Student: The surface this nanobody covers takes in a strand, the helix that follows it and nearby loops of a DUF4177 domain-containing protein from Bacillota.

The target's sequence is: MAKRYKYESFTCINYDDMMETYNQMYAEDYQLIGYRLFKSSELYQKAVLTLYPRRKGVKKDGKGARSG

The starting nanobody is: QVQLVESGGGLVQAGGSLRLSCAASGSITGHNAFGWYRQAPGKERELVAAISSNGFTAYADSVKGRFTISRDNAKNTVYLQMNSLKPEDTAVYYCNFTMYIFTGGEFEKNDYWGKGTPVTVSS

This is the structural model for those sequences.
Amino acid sequence: MAKRYKYESFTCINYDDMMETYNQMYAEDYQLIGYRLFKSSELYQKAVLTLYPRRKGVKKDGKGARSG
Amino acid sequence: QVQLVESGGGLVQAGGSLRLSCAASGSITGHNAFGWYRQAPGKERELVAAISSNGFTAYADSVKGRFTISRDNAKNTVYLQMNSLKPEDTAVYYCNFTMYIFTGGEFEKNDYWGKGTPVTVSS
């Protein structure tokens, strides 16, 4: 398998926070292949994203998902 | 390098209010979060409120409805509005800032702490 996955890890509050981070920081250049959420404390989770580089086939005119 | 400057602690009567501030300075990148922790004498430190760079918040059950965390991303400052204070809220309150940095194929968690600001709630 010659693919180059990118793995990103960060602290987040919940799933929606994780997805907003993906949409703002990674979604333009990376497809989200999978994710894991782990409880890291009483109020925090650790997100681990599996990302794959996008091919340039579609240009987006819209904004990130934050305006949702 | 991130430096944290806390303010707003003090002595207050039960039922009163205080507002804590924590300003972060330095190079801030990526997904990050502020948290307010507290530690009373003889007790373990507990996280009471957290806010992410995306604005999502979480609160410990003991402070829900009384405490509000907010942040000003332009100033990199977090606030904790503490209303309806009780003697049980007496503690040293610590600002925490967490930032993840990707370096050379490895993630580095950078975790920064303020010196703490004491809050005393008298009955």

How do they fit together?

Tutor: The structures and binding effects here are all computed predictions, not measurements. Numbering runs sequentially along each chain, without an antibody scheme. The binder's CDR1 sits where strand and helix meet, CDR2 covers the start of the helix and the loops, and CDR3 lies against the strand.

Student: In CDR2, F56 rests against the target's I13, D16 and D17. How does F to V at position 56 affect predicted recognition?

Tutor: Recognition is predicted to suffer badly, so the starting sequence remains our working design. The variant has no reliable pose to inspect, but valine is probably too short to cover the surface that the ring spans.

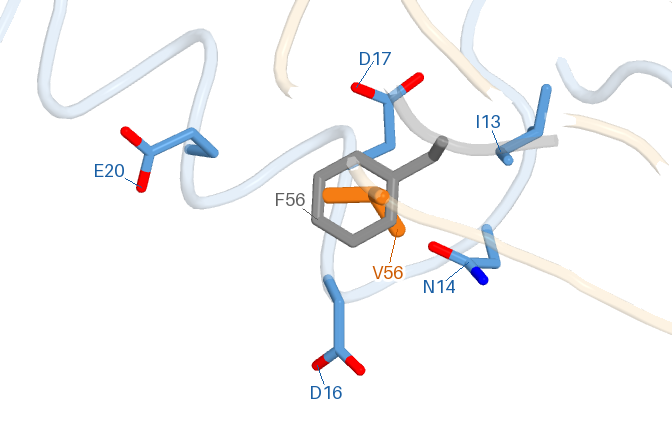
F to V at position 56 near target I13, D16 and D17, with the old side chain gray, the new one orange and target residues blue. Dashes in these pictures mark polar contacts in a single prediction; the text counts only contacts that most of the models share.

Student: The binder's N54 hydrogen-bonds to target D17, backbone included, and to T21, and it leans on E20. With N to L at position 54, is binding expected to be tighter?

Tutor: No, predicted binding is weaker, and we keep asparagine. The variant's placement is uncertain. Leucine is similar in size but has no amide, so the likely cost is those hydrogen bonds to the helix.

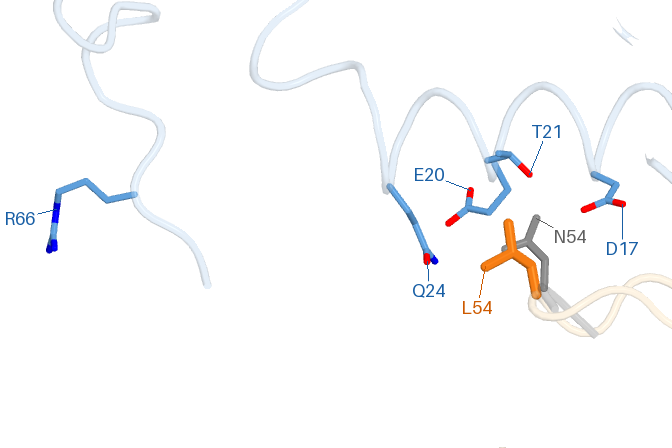
N to L at position 54, with target D17, E20 and T21.

Student: Like F56, the binder's A58 touches target I13, and it also meets L43. Could F to W at position 56 with A to R at position 58 boost modelled binding?

Tutor: No, the pair is expected to reduce it sharply, and no dependable complex emerges. Both side chains grow, which may crowd the area around I13, but I can't assign the loss to either alone.

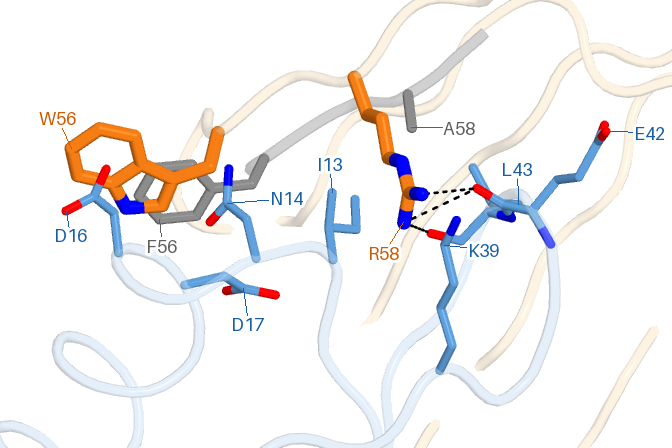
F to W at position 56 and A to R at position 58, with target I13, D16, D17 and L43.

Student: Next to A58, the binder's Y59 only grazes target L43. Does a variant with A to V at position 58 and Y to V at position 59 outperform the working design?

Tutor: No, it underperforms by a wide margin in the prediction, and its contacts can't be read with confidence. A branched side chain may not fit where alanine meets I13 and L43, though the mutation at 59 could contribute.

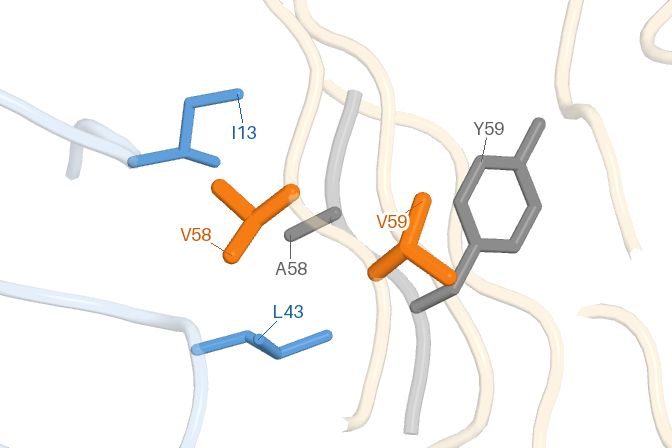
A to V at position 58 and Y to V at position 59, with target I13 and L43.

Student: In CDR2, S52 hydrogen-bonds to target D17. Is predicted binding preserved with S to N at position 52?

Tutor: No, it's predicted to fall steeply, leaving no trustworthy pose. Asparagine can form hydrogen bonds too, so serine's small size and short reach probably matter.

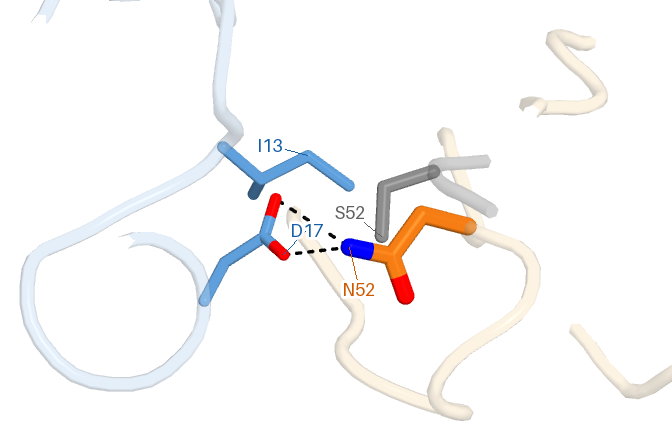
S to N at position 52, with target I13 and D17.

Student: Back at the binder's ring over target I13, D16 and D17, what does F to S at position 56 do to recognition?

Tutor: Modelled recognition suffers greatly, and the binder finds no clear placement. A hydroxyl might seem suited to two aspartates, but it apparently can't replace the ring's broad packing.

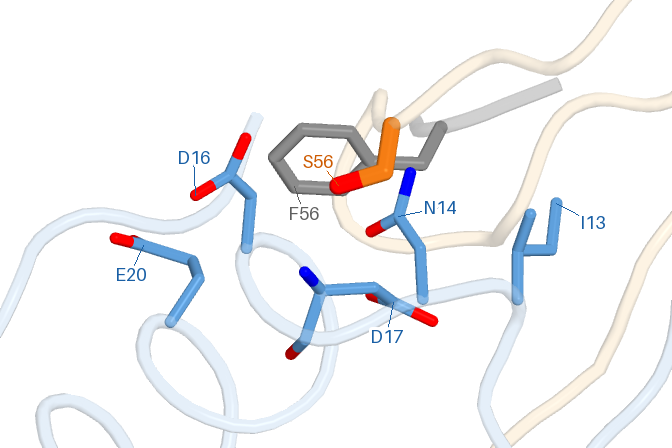
F to S at position 56, with target I13, D16 and D17.

Student: The binder's S53 has no consistent target contact, and Y59 just brushes L43. Do S to N at position 53 and Y to D at position 59 tighten computed binding?

Tutor: No, computed binding is essentially unchanged, so neither is kept. N53 skims target Q24, and D59 still only brushes L43. Both positions seem peripheral, which hints that position 58 was the trouble in the double valine variant.

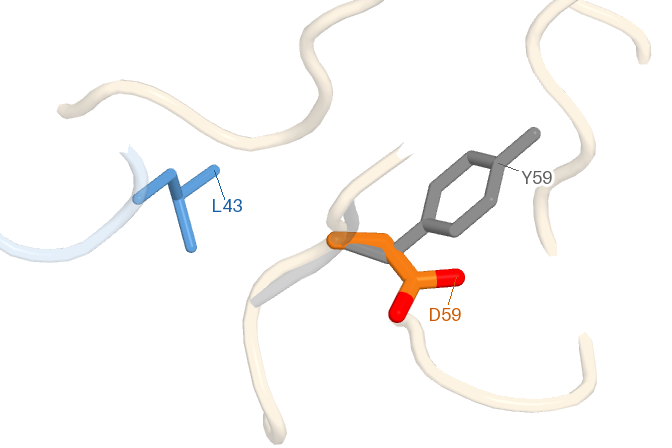
Y to D at position 59, with target L43.

Student: In CDR3, K109 makes no lasting contact with the target. Could K to E at position 109 boost predicted affinity?

Tutor: Yes, a boost is predicted, and E109 enters the working design. It hydrogen-bonds to target T11, while the binder's F107 gains packing on M25 and loses it on S9. The new bond probably helps, and a negative charge may sit better near the target's K46 than a positive one.

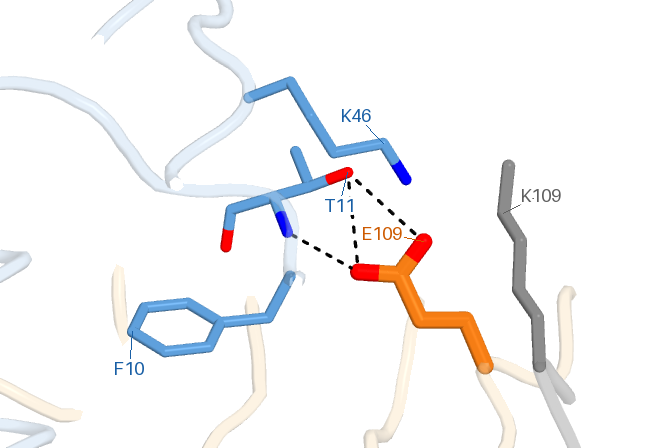
K to E at position 109, with the old binder laid onto the new pose beside target F10, T11 and K46.

Student: With E109 in place, take F to V at position 56 again, replacing the ring on target I13, D16 and D17. Does that outperform the working design?

Tutor: No, it's predicted to underperform severely, again without a credible pose. The gain in CDR3 apparently doesn't make up for losing this ring.

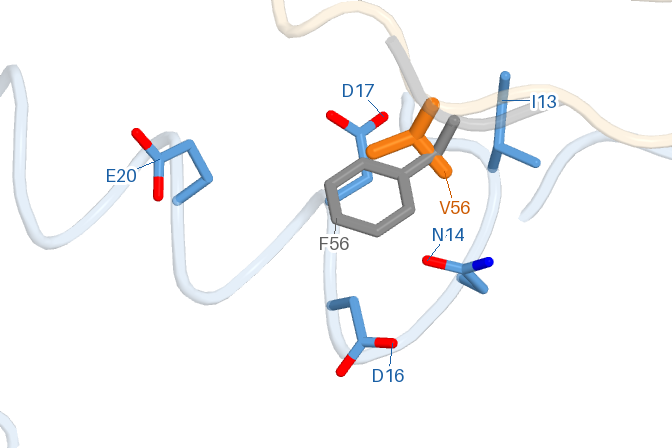
F to V at position 56 in the E109 design, with target I13, D16 and D17.

Student: In CDR1, H31 hydrogen-bonds to the target's T11 backbone and to T21, which it also presses against. Is modelled binding preserved with H to I at position 31?

Tutor: Preserved and improved, by the prediction, so I31 is carried forward. It nestles against target F10, T21 and M25. The binder's F107 gives up M25, while A33 on target Y44 and A58 on I13, both seen at the start, show up again. This largely nonpolar patch between strand and helix seems to reward hydrophobic packing more than histidine's hydrogen bonds.

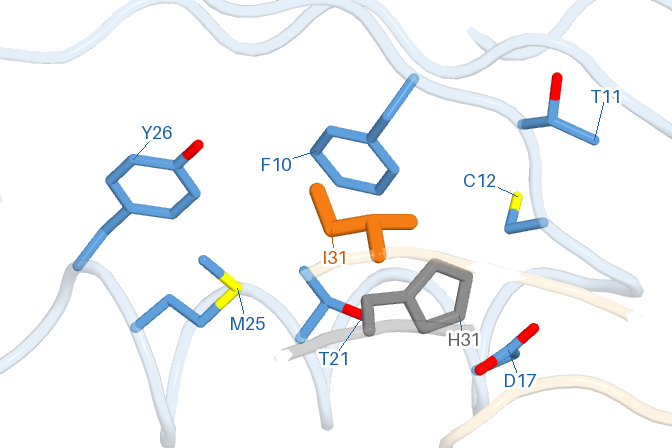
H to I at position 31, with target F10, T11, T21 and M25.

Student: A33 in CDR1 touches target Y44, and F102 in CDR3 has no stable contact. Can you help me understand how A to L at position 33 with F to Y at position 102 affects recognition?

Tutor: Predicted recognition improves greatly, and both join the working design. L33 keeps Y44 and also reaches target T11, C12 and I13, whereas Y102 only grazes K6. Leucine plausibly fills space that alanine leaves empty, though the two mutations arrive together and neither can take sole credit.

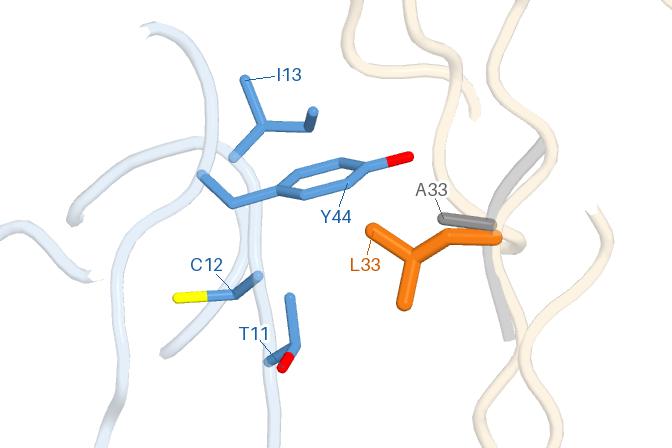
A to L at position 33, with target T11, C12, I13 and Y44.

Student: The binder's F107 now lies against target E8 and Y26. Does F to L at position 107 outperform the working design?

Tutor: Yes, it does in the prediction, and we keep it. L107 contacts target E8 and F10, and the binder's Y102 now settles against E8 and hydrogen-bonds to Y26. The smaller leucine may leave room for that tyrosine to move in, so part of the benefit could be indirect.

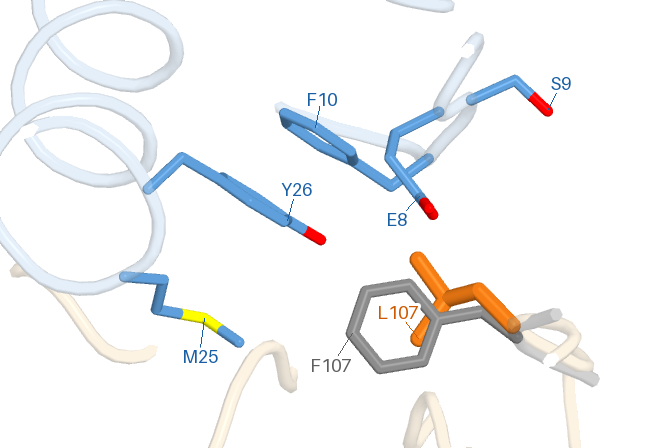
F to L at position 107, with target E8, F10 and Y26.

Student: So L33 covers target T11, C12, I13 and Y44, while Y102 lies on E8 and hydrogen-bonds to both E8 and Y26. Could L to F at position 33 with Y to I at position 102 boost expected binding?

Tutor: No, binding is expected to drop, and the working design stands. F33 touches the same residues as leucine, but I102 has no steady hold on the target, and a salt bridge that the binder's E109 now makes with target K46 disappears. Losing tyrosine's contacts is a plausible cause, though a poorer fit at 33 can't be excluded.

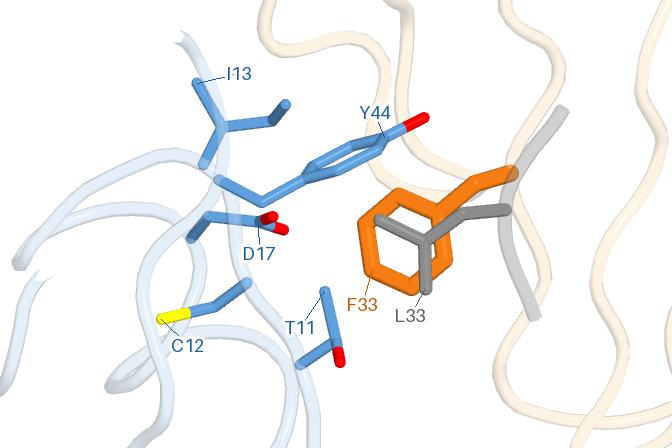
L to F at position 33, with target T11, C12, I13 and Y44.

Student: Returning to the binder's serine that bonds to target D17, does predicted binding survive S to D at position 52?

Tutor: No, it's greatly reduced in the prediction. The binder adopts a different pose, with D52 against target G34 and hydrogen-bonded to the backbone of Y35. Repulsion between D52 and D17 probably disfavors the original arrangement.

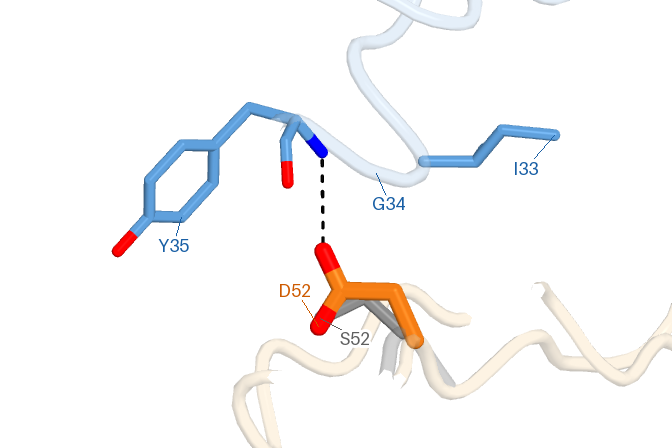
S to D at position 52, with the old binder laid onto the new pose beside target I33, G34 and Y35.

Student: In CDR3, Y100 lies on target F10 and T11 and hydrogen-bonds to T11's side chain and backbone. Does Y to F at position 100 outperform the working design?

Tutor: No, they're predicted to perform alike, so tyrosine stays. F100 retains the packing without the hydrogen bonds, and E109 loses its salt bridge to target K46. The ring seems to do most of the work here, and that bridge looks dispensable.

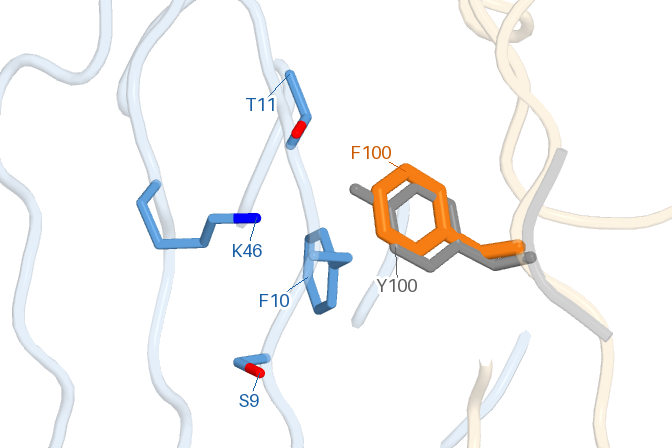
Y to F at position 100, with target F10, T11 and K46.

Student: The binder's Y59 still makes glancing contact with target L43. What is the effect of Y to T at position 59 on recognition?

Tutor: Computed recognition looks essentially the same, and the mutation isn't adopted. Threonine brushes L43 just as lightly, which fits a position at the rim of the interface.

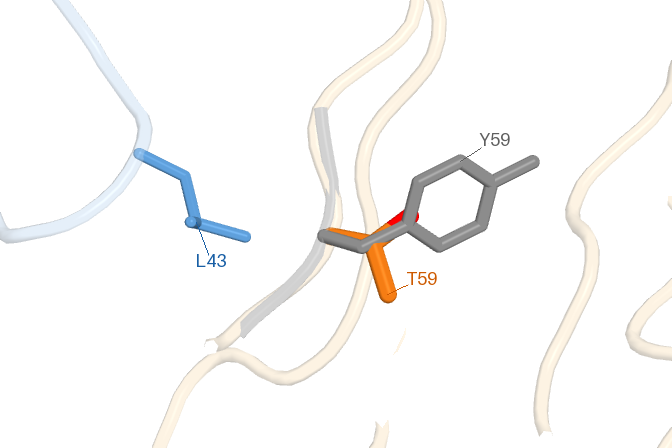
Y to T at position 59, with target L43.

Student: And S to F at position 52, again replacing the hydroxyl that bonds to target D17? Is that variant predicted to bind more tightly?

Tutor: No, predicted binding is far weaker, with no convincing pose, and serine stays. Phenylalanine can't make that hydrogen bond and is probably too bulky for the space.

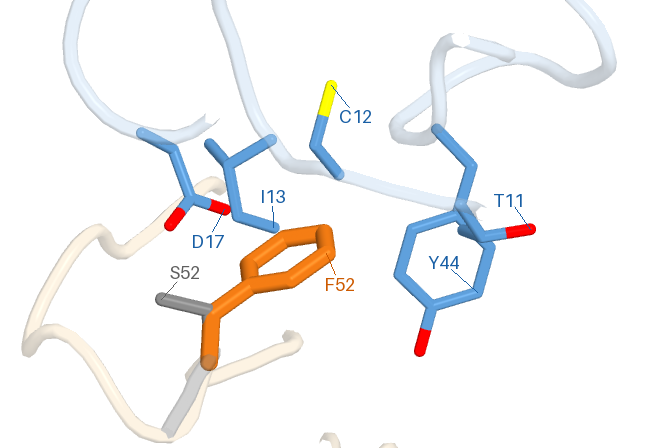
S to F at position 52, with the variant laid onto the earlier design's pose beside target I13, D17 and Y44.

Student: Which design comes out best overall?

Tutor: The one carrying K to E at position 109, H to I at position 31, A to L at position 33, F to Y at position 102 and F to L at position 107. It is predicted to bind far better than the start, with a confidently modelled interface.

Its sequence is: QVQLVESGGGLVQAGGSLRLSCAASGSITGINLFGWYRQAPGKERELVAAISSNGFTAYADSVKGRFTISRDNAKNTVYLQMNSLKPEDTAVYYCNFTMYIYTGGELEENDYWGKGTPVTVSS

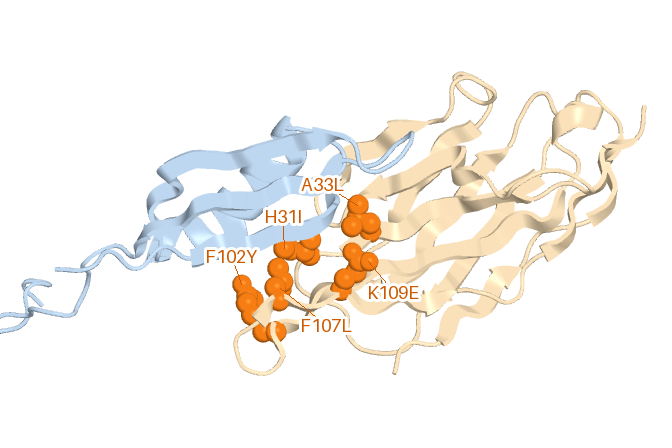
The whole final complex, with the target pale blue, the binder pale orange and side chains that differ from the start as orange spheres.

Student: What does this target want from a binder, then?

Tutor: The predictions favor a precise fit around target D17 and I13. From the binder, that means a small hydroxyl at 52, an amide at 54, phenylalanine at 56 and probably a small residue at 58. The binder's L47 and A50 also cover target Y44, though no variant tests them.

Along the target's strand, they favor hydrophobic side chains: isoleucine at 31 against F10, T21 and M25, leucine at 107 against E8 and F10, and an aromatic ring at 100 over F10 and T11. Leucine at 33 and tyrosine at 102 are favored as a pair, the first packing between T11, I13 and Y44, the second bonding to E8 and Y26. At 109, near target K46, glutamate beats lysine.

Positions 53 and 59 look tolerant but offer no predicted gain. The predictions argue against adding bulk or negative charge at 52, making 54 nonpolar or shrinking 56. Less certainly, since the evidence comes from paired mutations, they also discourage enlarging 58 or giving up the tyrosine at 102.